# Fitting a nanobody to the phosphocarrier protein HPr

How can a binder cover exposed greasy side chains while also satisfying the polar groups among them? The target, the phosphotransferase system phosphocarrier protein HPr from Eubacteriales, posed this problem with a largely helical face mixing methionines and an isoleucine with serines, lysines and an arginine.

Target sequence: MERKVTIVNASGLHARPAGMFVKKASEFKSSVEIEFNGKKINAKSIMGVMSLGLAKGNEIKIIANGEDAQSALDALVALVESGFGE

Starting nanobody: QVQLQESGGGLVQAGGSLRLSCAASGNTFGIFEMGWYRQAPGKEREFVASILWFGSTDYADSVKGRFTISRDNAKNTVYLQMNSLKPEDTAVYYCAVIRYGPVDPNELNLYWGQGTQVTVSS

Computed backbone of the complex, before any changes:
Amino acid sequence: MERKVTIVNASGLHARPAGMFVKKASEFKSSVEIEFNGKKINAKSIMGVMSLGLAKGNEIKIIANGEDAQSALDALVALVESGFGE
Amino acid sequence: QVQLQESGGGLVQAGGSLRLSCAASGNTFGIFEMGWYRQAPGKEREFVASILWFGSTDYADSVKGRFTISRDNAKNTVYLQMNSLKPEDTAVYYCAVIRYGPVDPNELNLYWGQGTQVTVSS
């Protein structure tokens, strides 16, 4: 199960936004990955998420598998679209 | 507030092995993730591997199957076992630690070690 979303906040997924994303992803039992530019990484790893170098305007794919995958995607897409409070 | 001490780097021939260690000291409560980055001359620092508190691991594609990350939570120490080393693995390897912020738990504090040189000769 997967959803595409575009990064809208100025700092992208660095530091505080990456932490917020990873903590939200970790609330779900499903596996969660981010795919960008042919790389897939564990969305529950802050070092992995930061390694993608995601910035404003980048489109990513969020991939979730498990019993709560739909809820995980809904929450994470909403968080990204909210701009992480920036 | 977190100090990191790396060890285990050196010179090794291609196909060889090295084991890196990194011990965290200071205010280590709340460490969320420990891991390794590397930086080759003229290149940007790149992710190598990380391990979460409960042991879930992640690896860069370039090292998958050759490198193994592990941690000893009692010692606040992370290890990187590097096998089947290639000249392309030559870099300064940096230990990194992420700890929850003491005031705002959504704020993460990132700490870096000073780095240890790994040189793989052909």
């Amino acid at each position: 199960m997967e959803r595409k979303v575009t990064i809208v906040n100025a700092s992208g997924l660095h530091a505080r936004p990456a932490g917020m994303f990873v903590k939200k992803a970790s609330e779900f039992k499903s596996s969660v990955e981010i795919e960008f530019n042919g790389k897939k990484i564990n969305a529950k790893s802050i070092m992995g998420v930061m390694s993608l170098g995601l910035a404003k305007g980048n489109e990513i794919k969020i991939i979730a598998n498990g019993e709560d995958a739909q809820s995980a995607l809904d929450a994470l897409v909403a968080l990204v679209e909210s701009g992480f409070g920036e | 507030q977190v100090q990191l001490q790396e060890s285990g780097g050196g010179l090794v021939q291609a196909g060889g092995s090295l084991r890196l260690s990194c011990a965290a000291s200071g205010n280590t409560f709340g460490i969320f993730e420990m891991g390794w980055y590397r930086q080759a001359p003229g290149k940007e620092r790149e992710f190598v591997a990380s391990i979460l508190w409960f042991g879930s691991t992640d690896y860069a594609d370039s090292v998958k199957g050759r490198f193994t990350i592990s941690r000893d939570n009692a010692k606040n120490t992370v290890y990187l076992q590097m096998n089947s080393l290639k000249p392309e693995d030559t870099a300064v390897y940096y230990c990194a630690v992420i700890r929850y912020g003491p005031v705002d738990p959504n704020e993460l504090n990132l700490y870096w070690g000073q780095g240890t040189q790994v040189t793989v000769s052909s």

All structures and outcomes here were computed, and none was measured in an experiment. Numbering runs sequentially along each chain, without an antibody scheme. Every mutation was made in the nanobody, and each mutant was compared with the working design, the best one so far.

## 1. E33M

Glu33, in CDR1, hydrogen-bonded to HPr's Ser45 and to the backbone of Ile46 and Met47, and also lay against Ser45 and Met47. The mutant was a far poorer predicted binder, with no reliable pose. Methionine could not have replaced the carboxylate's hydrogen bonds, which probably anchored the nanobody.

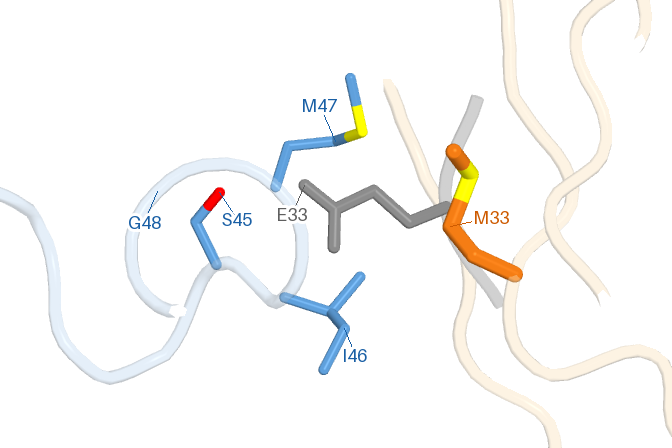
E33M beside HPr's Ser45, Ile46 and Met47, with the old side chain gray, the new one orange and target residues blue. Dashes in these pictures mark polar contacts in a single prediction; some don't hold up in repeat predictions, and the text doesn't count them.

## 2. S50N and E107L

Ser50, in CDR2, hydrogen-bonded to HPr's Ser45 and touched Met47; Glu107, in CDR3, had no steady partner. The modelled interface deteriorated, and its pose became uncertain. Asparagine may have crowded the space beside Met47, but neither mutation was tested alone.

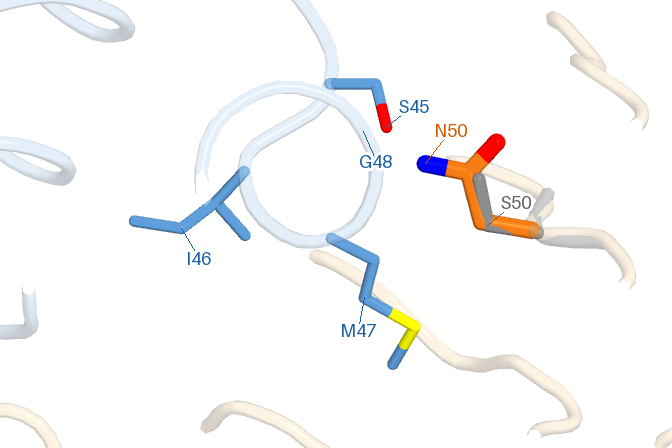
S50N near HPr's Ser45 and Met47, with the mutant laid onto the earlier pose.

## 3. E33V and V97L

Glu33 held its hydrogen bonds to HPr's Ser45–Met47 stretch, while Val97, in CDR3, only grazed Met47. Predicted binding fell steeply, and no dependable pose emerged. Losing the carboxylate again seemed the likeliest cause, although Leu97 may have contributed.

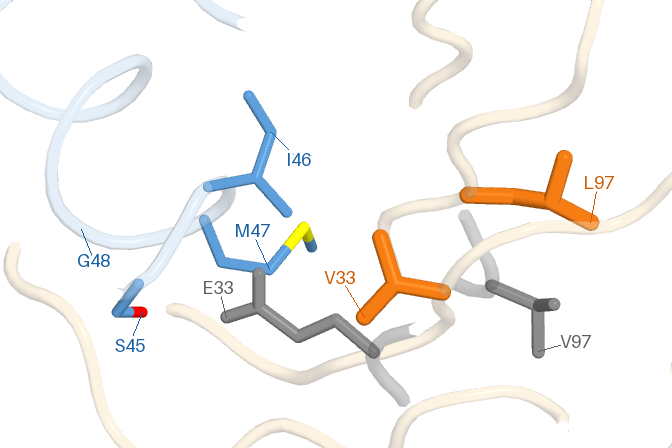
E33V and V97L near HPr's Ser45, Ile46 and Met47.

## 4. L52R and L108F

Leu52, in CDR2, brushed HPr's Lys44 and Ser45, and Leu108, in CDR3, rested on Gly19 and Ile46. This mutant was a far better predicted binder and became the working design.

Arg52 settled against Ser45, while Phe108 extended its position's reach to Ala15, Ala18 and Met50. Elsewhere, the nanobody's Asp58 gained a hydrogen bond to HPr's Asn42, though its Phe32 left Val22. The broad ring plausibly suited a patch lined with small and nonpolar residues, but the credit could not be divided between the mutations.

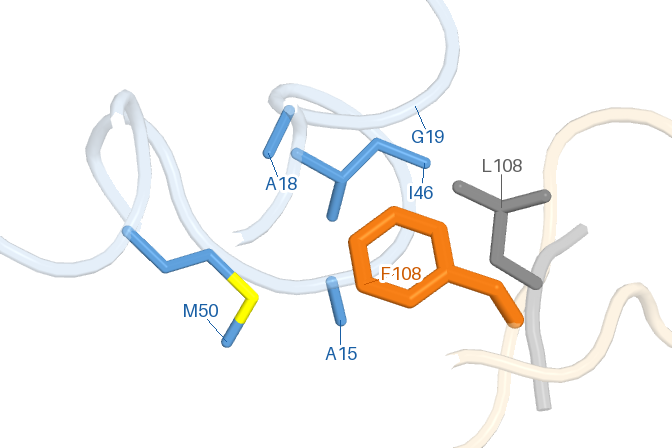
L108F among HPr's Ala15, Ala18, Gly19, Ile46 and Met50.

## 5. F32D and F108R

Phe32, in CDR1, touched HPr's Ile46, and Phe108 covered the patch between Ala15 and Met50. The modelled interface deteriorated sharply. In a different pose, Asp32 hydrogen-bonded to the Ile46 backbone and Arg108 found no steady partner. Putting charges on nonpolar surfaces was probably costly.

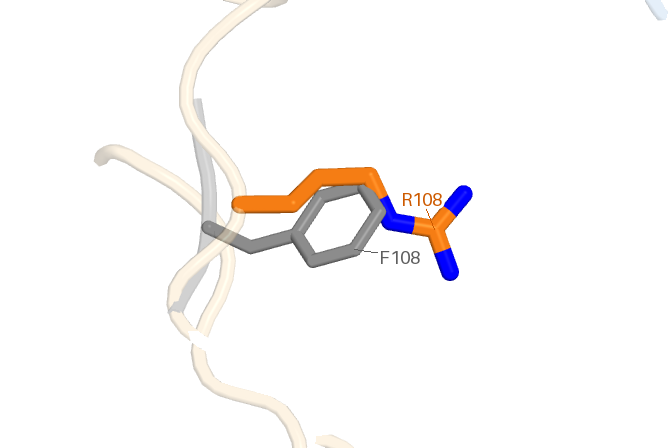
F108R, with the earlier binder laid onto the new pose and no target residue close enough to draw.

## 6. E33Y and P105S

Glu33 was bonded to HPr's Ser45 and the adjoining backbone; Pro105, in CDR3, now only skimmed Lys23. The result was a much poorer predicted binder that could not be placed with confidence. Tyrosine's hydroxyl apparently was no substitute for the carboxylate, though removing proline might also have loosened the loop.

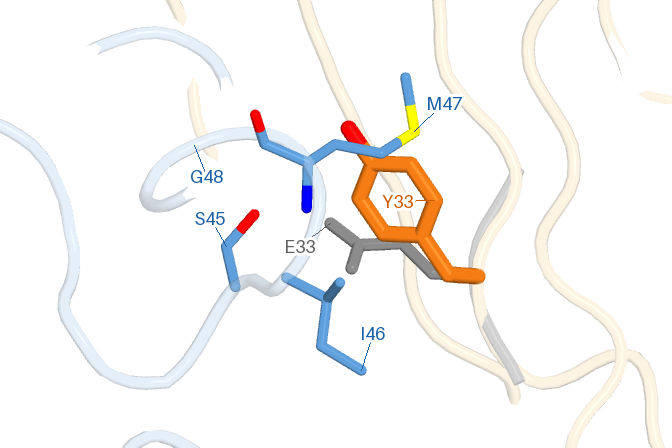
E33Y near HPr's Ser45, Ile46 and Met47, with the mutant laid onto the earlier pose.

## 7. I98G

Ile98, in CDR3, nestled against HPr's Ile46 and Met47. With this mutation alone, the modelled interface deteriorated severely and the pose became unreliable. Glycine presumably left a hydrophobic gap and made the loop more flexible.

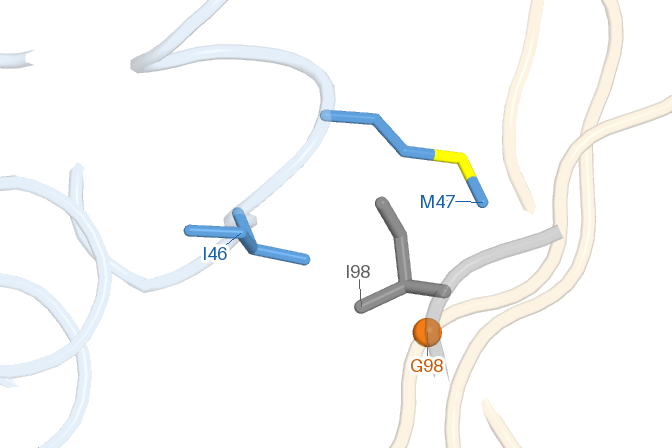
I98G beside HPr's Ile46 and Met47.

## 8. Y100W

Tyr100, in CDR3, leaned on HPr's Ile46. The modelled interface improved, and Trp100 was carried forward. It kept Ile46 and also reached Gly19 and Lys23, suggesting that the larger ring covered more of the helix. The nanobody's Phe32 regained Val22, and its Glu107 met Arg16.

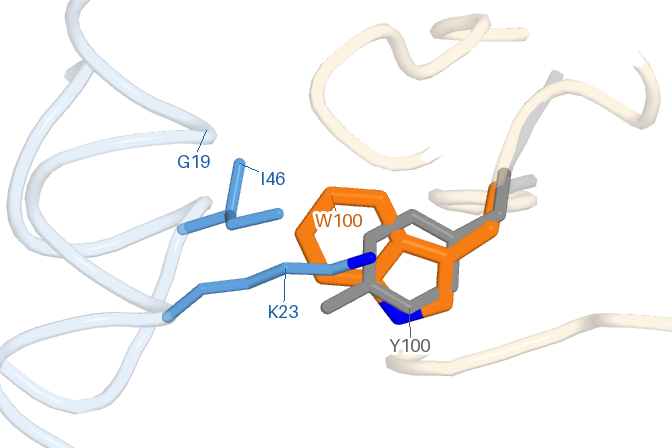
Y100W against HPr's Gly19, Lys23 and Ile46.

## 9. S50N and D104E

Ser50 touched HPr's Met47, and Asp104, in CDR3, formed a salt bridge with Arg16. This pair gave a far poorer predicted binder. Asn50 kept Met47 and hydrogen-bonded to Ser45, but Glu104 scarcely reached Arg16. The longer acid may have misplaced its charge, although Asn50 had also featured in an earlier setback.

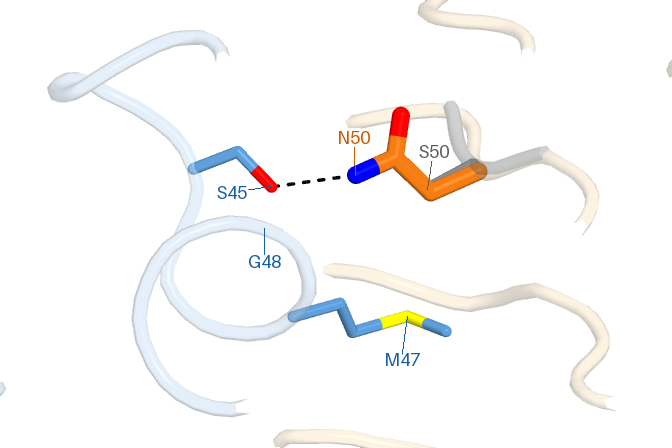
S50N near HPr's Ser45, Met47 and Gly48.

## 10. F32Y and A96P

Phe32 lay on HPr's Val22 and Ile46, and Ala96, at the base of CDR3, touched Met47. The mutant was a poorer predicted binder. Tyr32 added a hydrogen bond to the Lys44 backbone and Pro96 still met Met47, so the contacts did not explain the decline. Proline may have strained the nanobody's backbone.

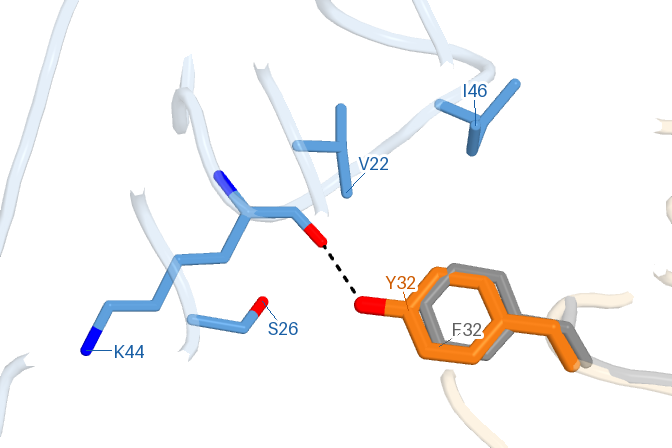
F32Y near HPr's Val22, Ser26, Lys44 and Ile46.

## 11. D58N and N106I

Asp58, in CDR2, hydrogen-bonded to HPr's Asn42, while Asn106, in CDR3, touched Met20. The modelled interface deteriorated greatly. Asn58 stayed against Asn42 without the bond, and Ile106 contacted Arg16 and Met20. The nanobody's Glu107 lost Arg16, though Ser50 and Arg52 gained hydrogen bonds. Removing an acid and setting a greasy group beside arginine could each have hurt.

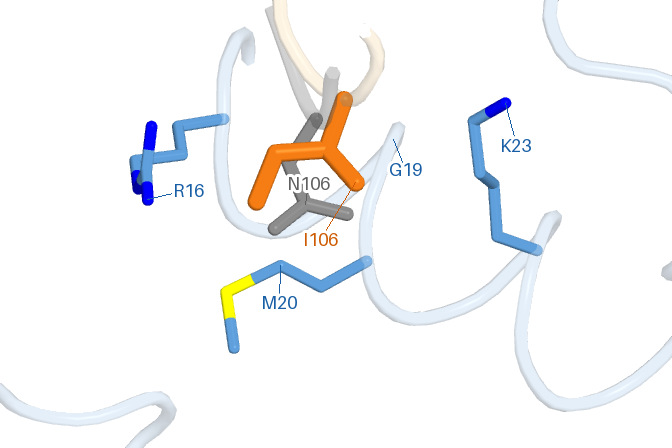
N106I near HPr's Arg16, Gly19, Met20 and Lys23.

## 12. F32Y and F108W

Phe32 rested on HPr's Val22 and Ile46, and Phe108 spanned Ala15, Ala18, Gly19, Ile46 and Met50. Predicted binding was essentially unchanged, so the working design stood.

Tyr32 hydrogen-bonded to Ser26 and the Lys44 backbone, and Trp108 to the Ala15 backbone. However, Trp108 lost Ala18 and Gly19, and the nanobody's Tyr37, Phe47 and Ser50 lost contacts with Met47. Gains and losses perhaps cancelled.

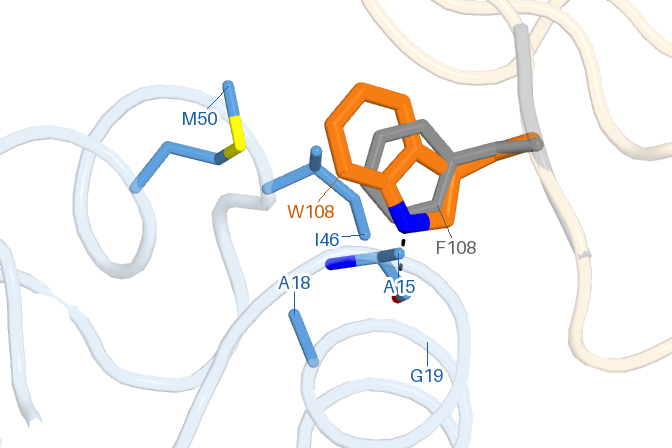
F108W among HPr's Ala15, Ala18, Gly19, Ile46 and Met50.

## 13. F32G and D58F

Phe32 covered HPr's Val22 and Ile46, and Asp58 was bonded to Asn42. The modelled interface held about level, and neither mutation was kept. Gly32 made no steady contact, whereas Phe58 spread over Asn42, Lys44 and Ser45. That added packing may have offset the missing ring and hydrogen bond.

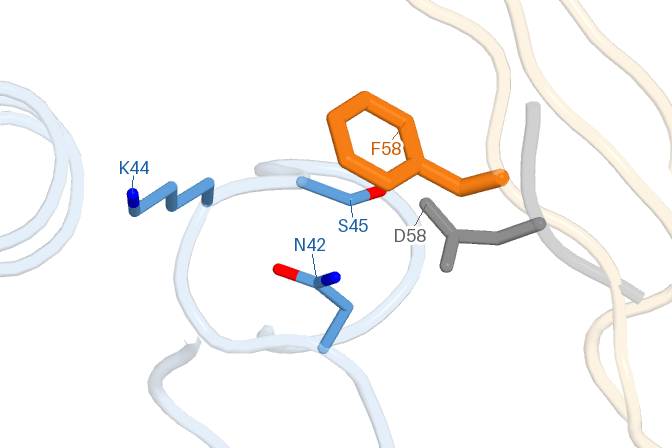
D58F beside HPr's Asn42, Lys44 and Ser45.

## 14. F32Y, N106D and L110T

Phe32 touched HPr's Val22 and Ile46, Asn106 touched Met20, and Leu110, in CDR3, had no steady partner. Together the mutations produced a better predicted binder, which became the working design.

Tyr32 again bonded to the Lys44 backbone, Asp106 kept Met20 while forming a salt bridge with Arg16, and Thr110 grazed Met50. The new charge pair was a plausible source of the gain, but no mutant isolated it.

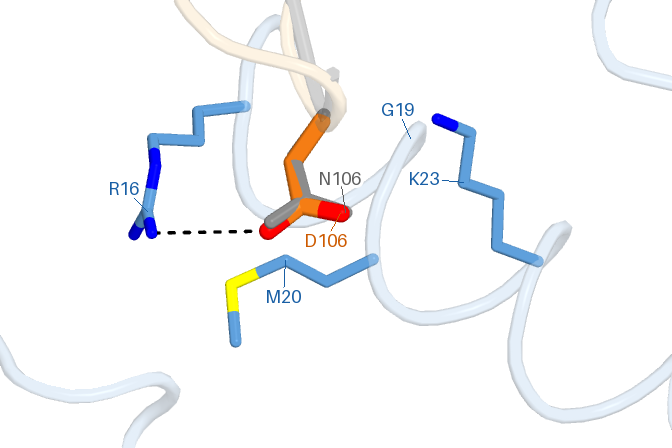
N106D near HPr's Arg16, Gly19, Met20 and Lys23.

## 15. Y32S, D58Q and F108I

Tyr32 contacted HPr's Val22, Ile46 and the Lys44 backbone; Asp58 bonded to Asn42; Phe108 covered its nonpolar patch. The modelled interface deteriorated steeply. Ser32 only brushed Ile46, and Ile108 retained just Ala15 and Ile46. Gln58 reached Ile41 and bonded to the Asn42 backbone, which apparently could not repay the loss of both rings.

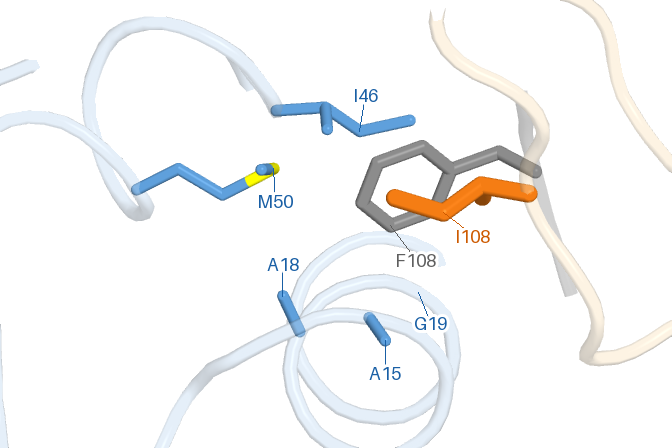
F108I among HPr's Ala15, Ala18, Gly19, Ile46 and Met50.

## 16. S50R, R52H and D58N

In CDR2, Ser50 touched HPr's Met47, Arg52 lay on Ser45, and Asp58 bonded to Asn42. The mutant was a far poorer predicted binder, lacking a trustworthy pose. Arginine may have been too bulky beside Met47, but any of the mutations could have contributed.

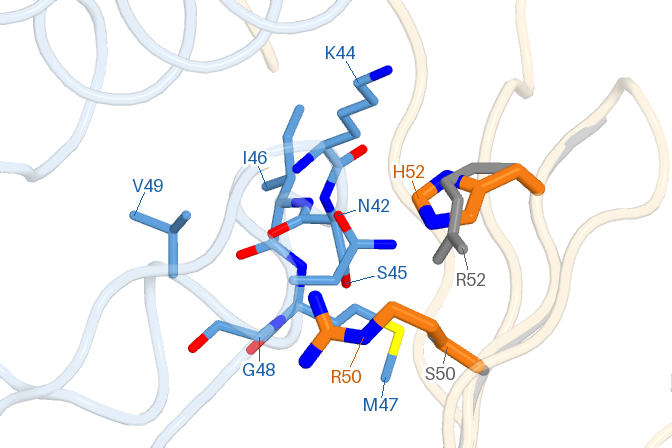
S50R and R52H near HPr's Lys44, Ser45 and Met47, with the mutant laid onto the earlier pose.

## What the predictions favored

The best design was mutant 14, carrying F32Y, L52R, Y100W, N106D, L108F and L110T. It was a far better predicted binder than the starting nanobody, with a confidently modelled interface.

Final nanobody: QVQLQESGGGLVQAGGSLRLSCAASGNTFGIYEMGWYRQAPGKEREFVASIRWFGSTDYADSVKGRFTISRDNAKNTVYLQMNSLKPEDTAVYYCAVIRWGPVDPDEFNTYWGQGTQVTVSS

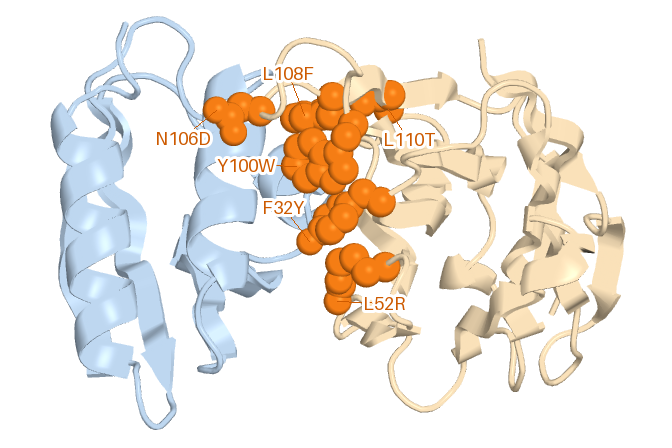
The final complex, with HPr pale blue, the nanobody pale orange and the side chains that differ from the start as orange spheres.

The predictions favored a polar anchor surrounded by hydrophobic packing. The nanobody's Glu33 gripped HPr's Ser45 and the adjacent backbone, while Ile98 covered Ile46 and Met47. Framework residues Tyr37 and Phe47 also met HPr's Met47. Broad rings suited the surface around HPr's Gly19, with tryptophan at nanobody position 100 and phenylalanine, or possibly tryptophan, at 108. Short acids at 104 and 106 paired with HPr's Arg16. Positions 32 and 58 seemed more negotiable, with tyrosine and aspartate in the best design.

The clearest changes to avoid were replacing Glu33 and stripping Ile98 of its side chain. With less certainty, because they came alongside other mutations, the predictions also disfavored enlarging Ser50, lengthening Asp104, placing proline at 96 or an amide at 58, and putting a charged or smaller side chain at 108.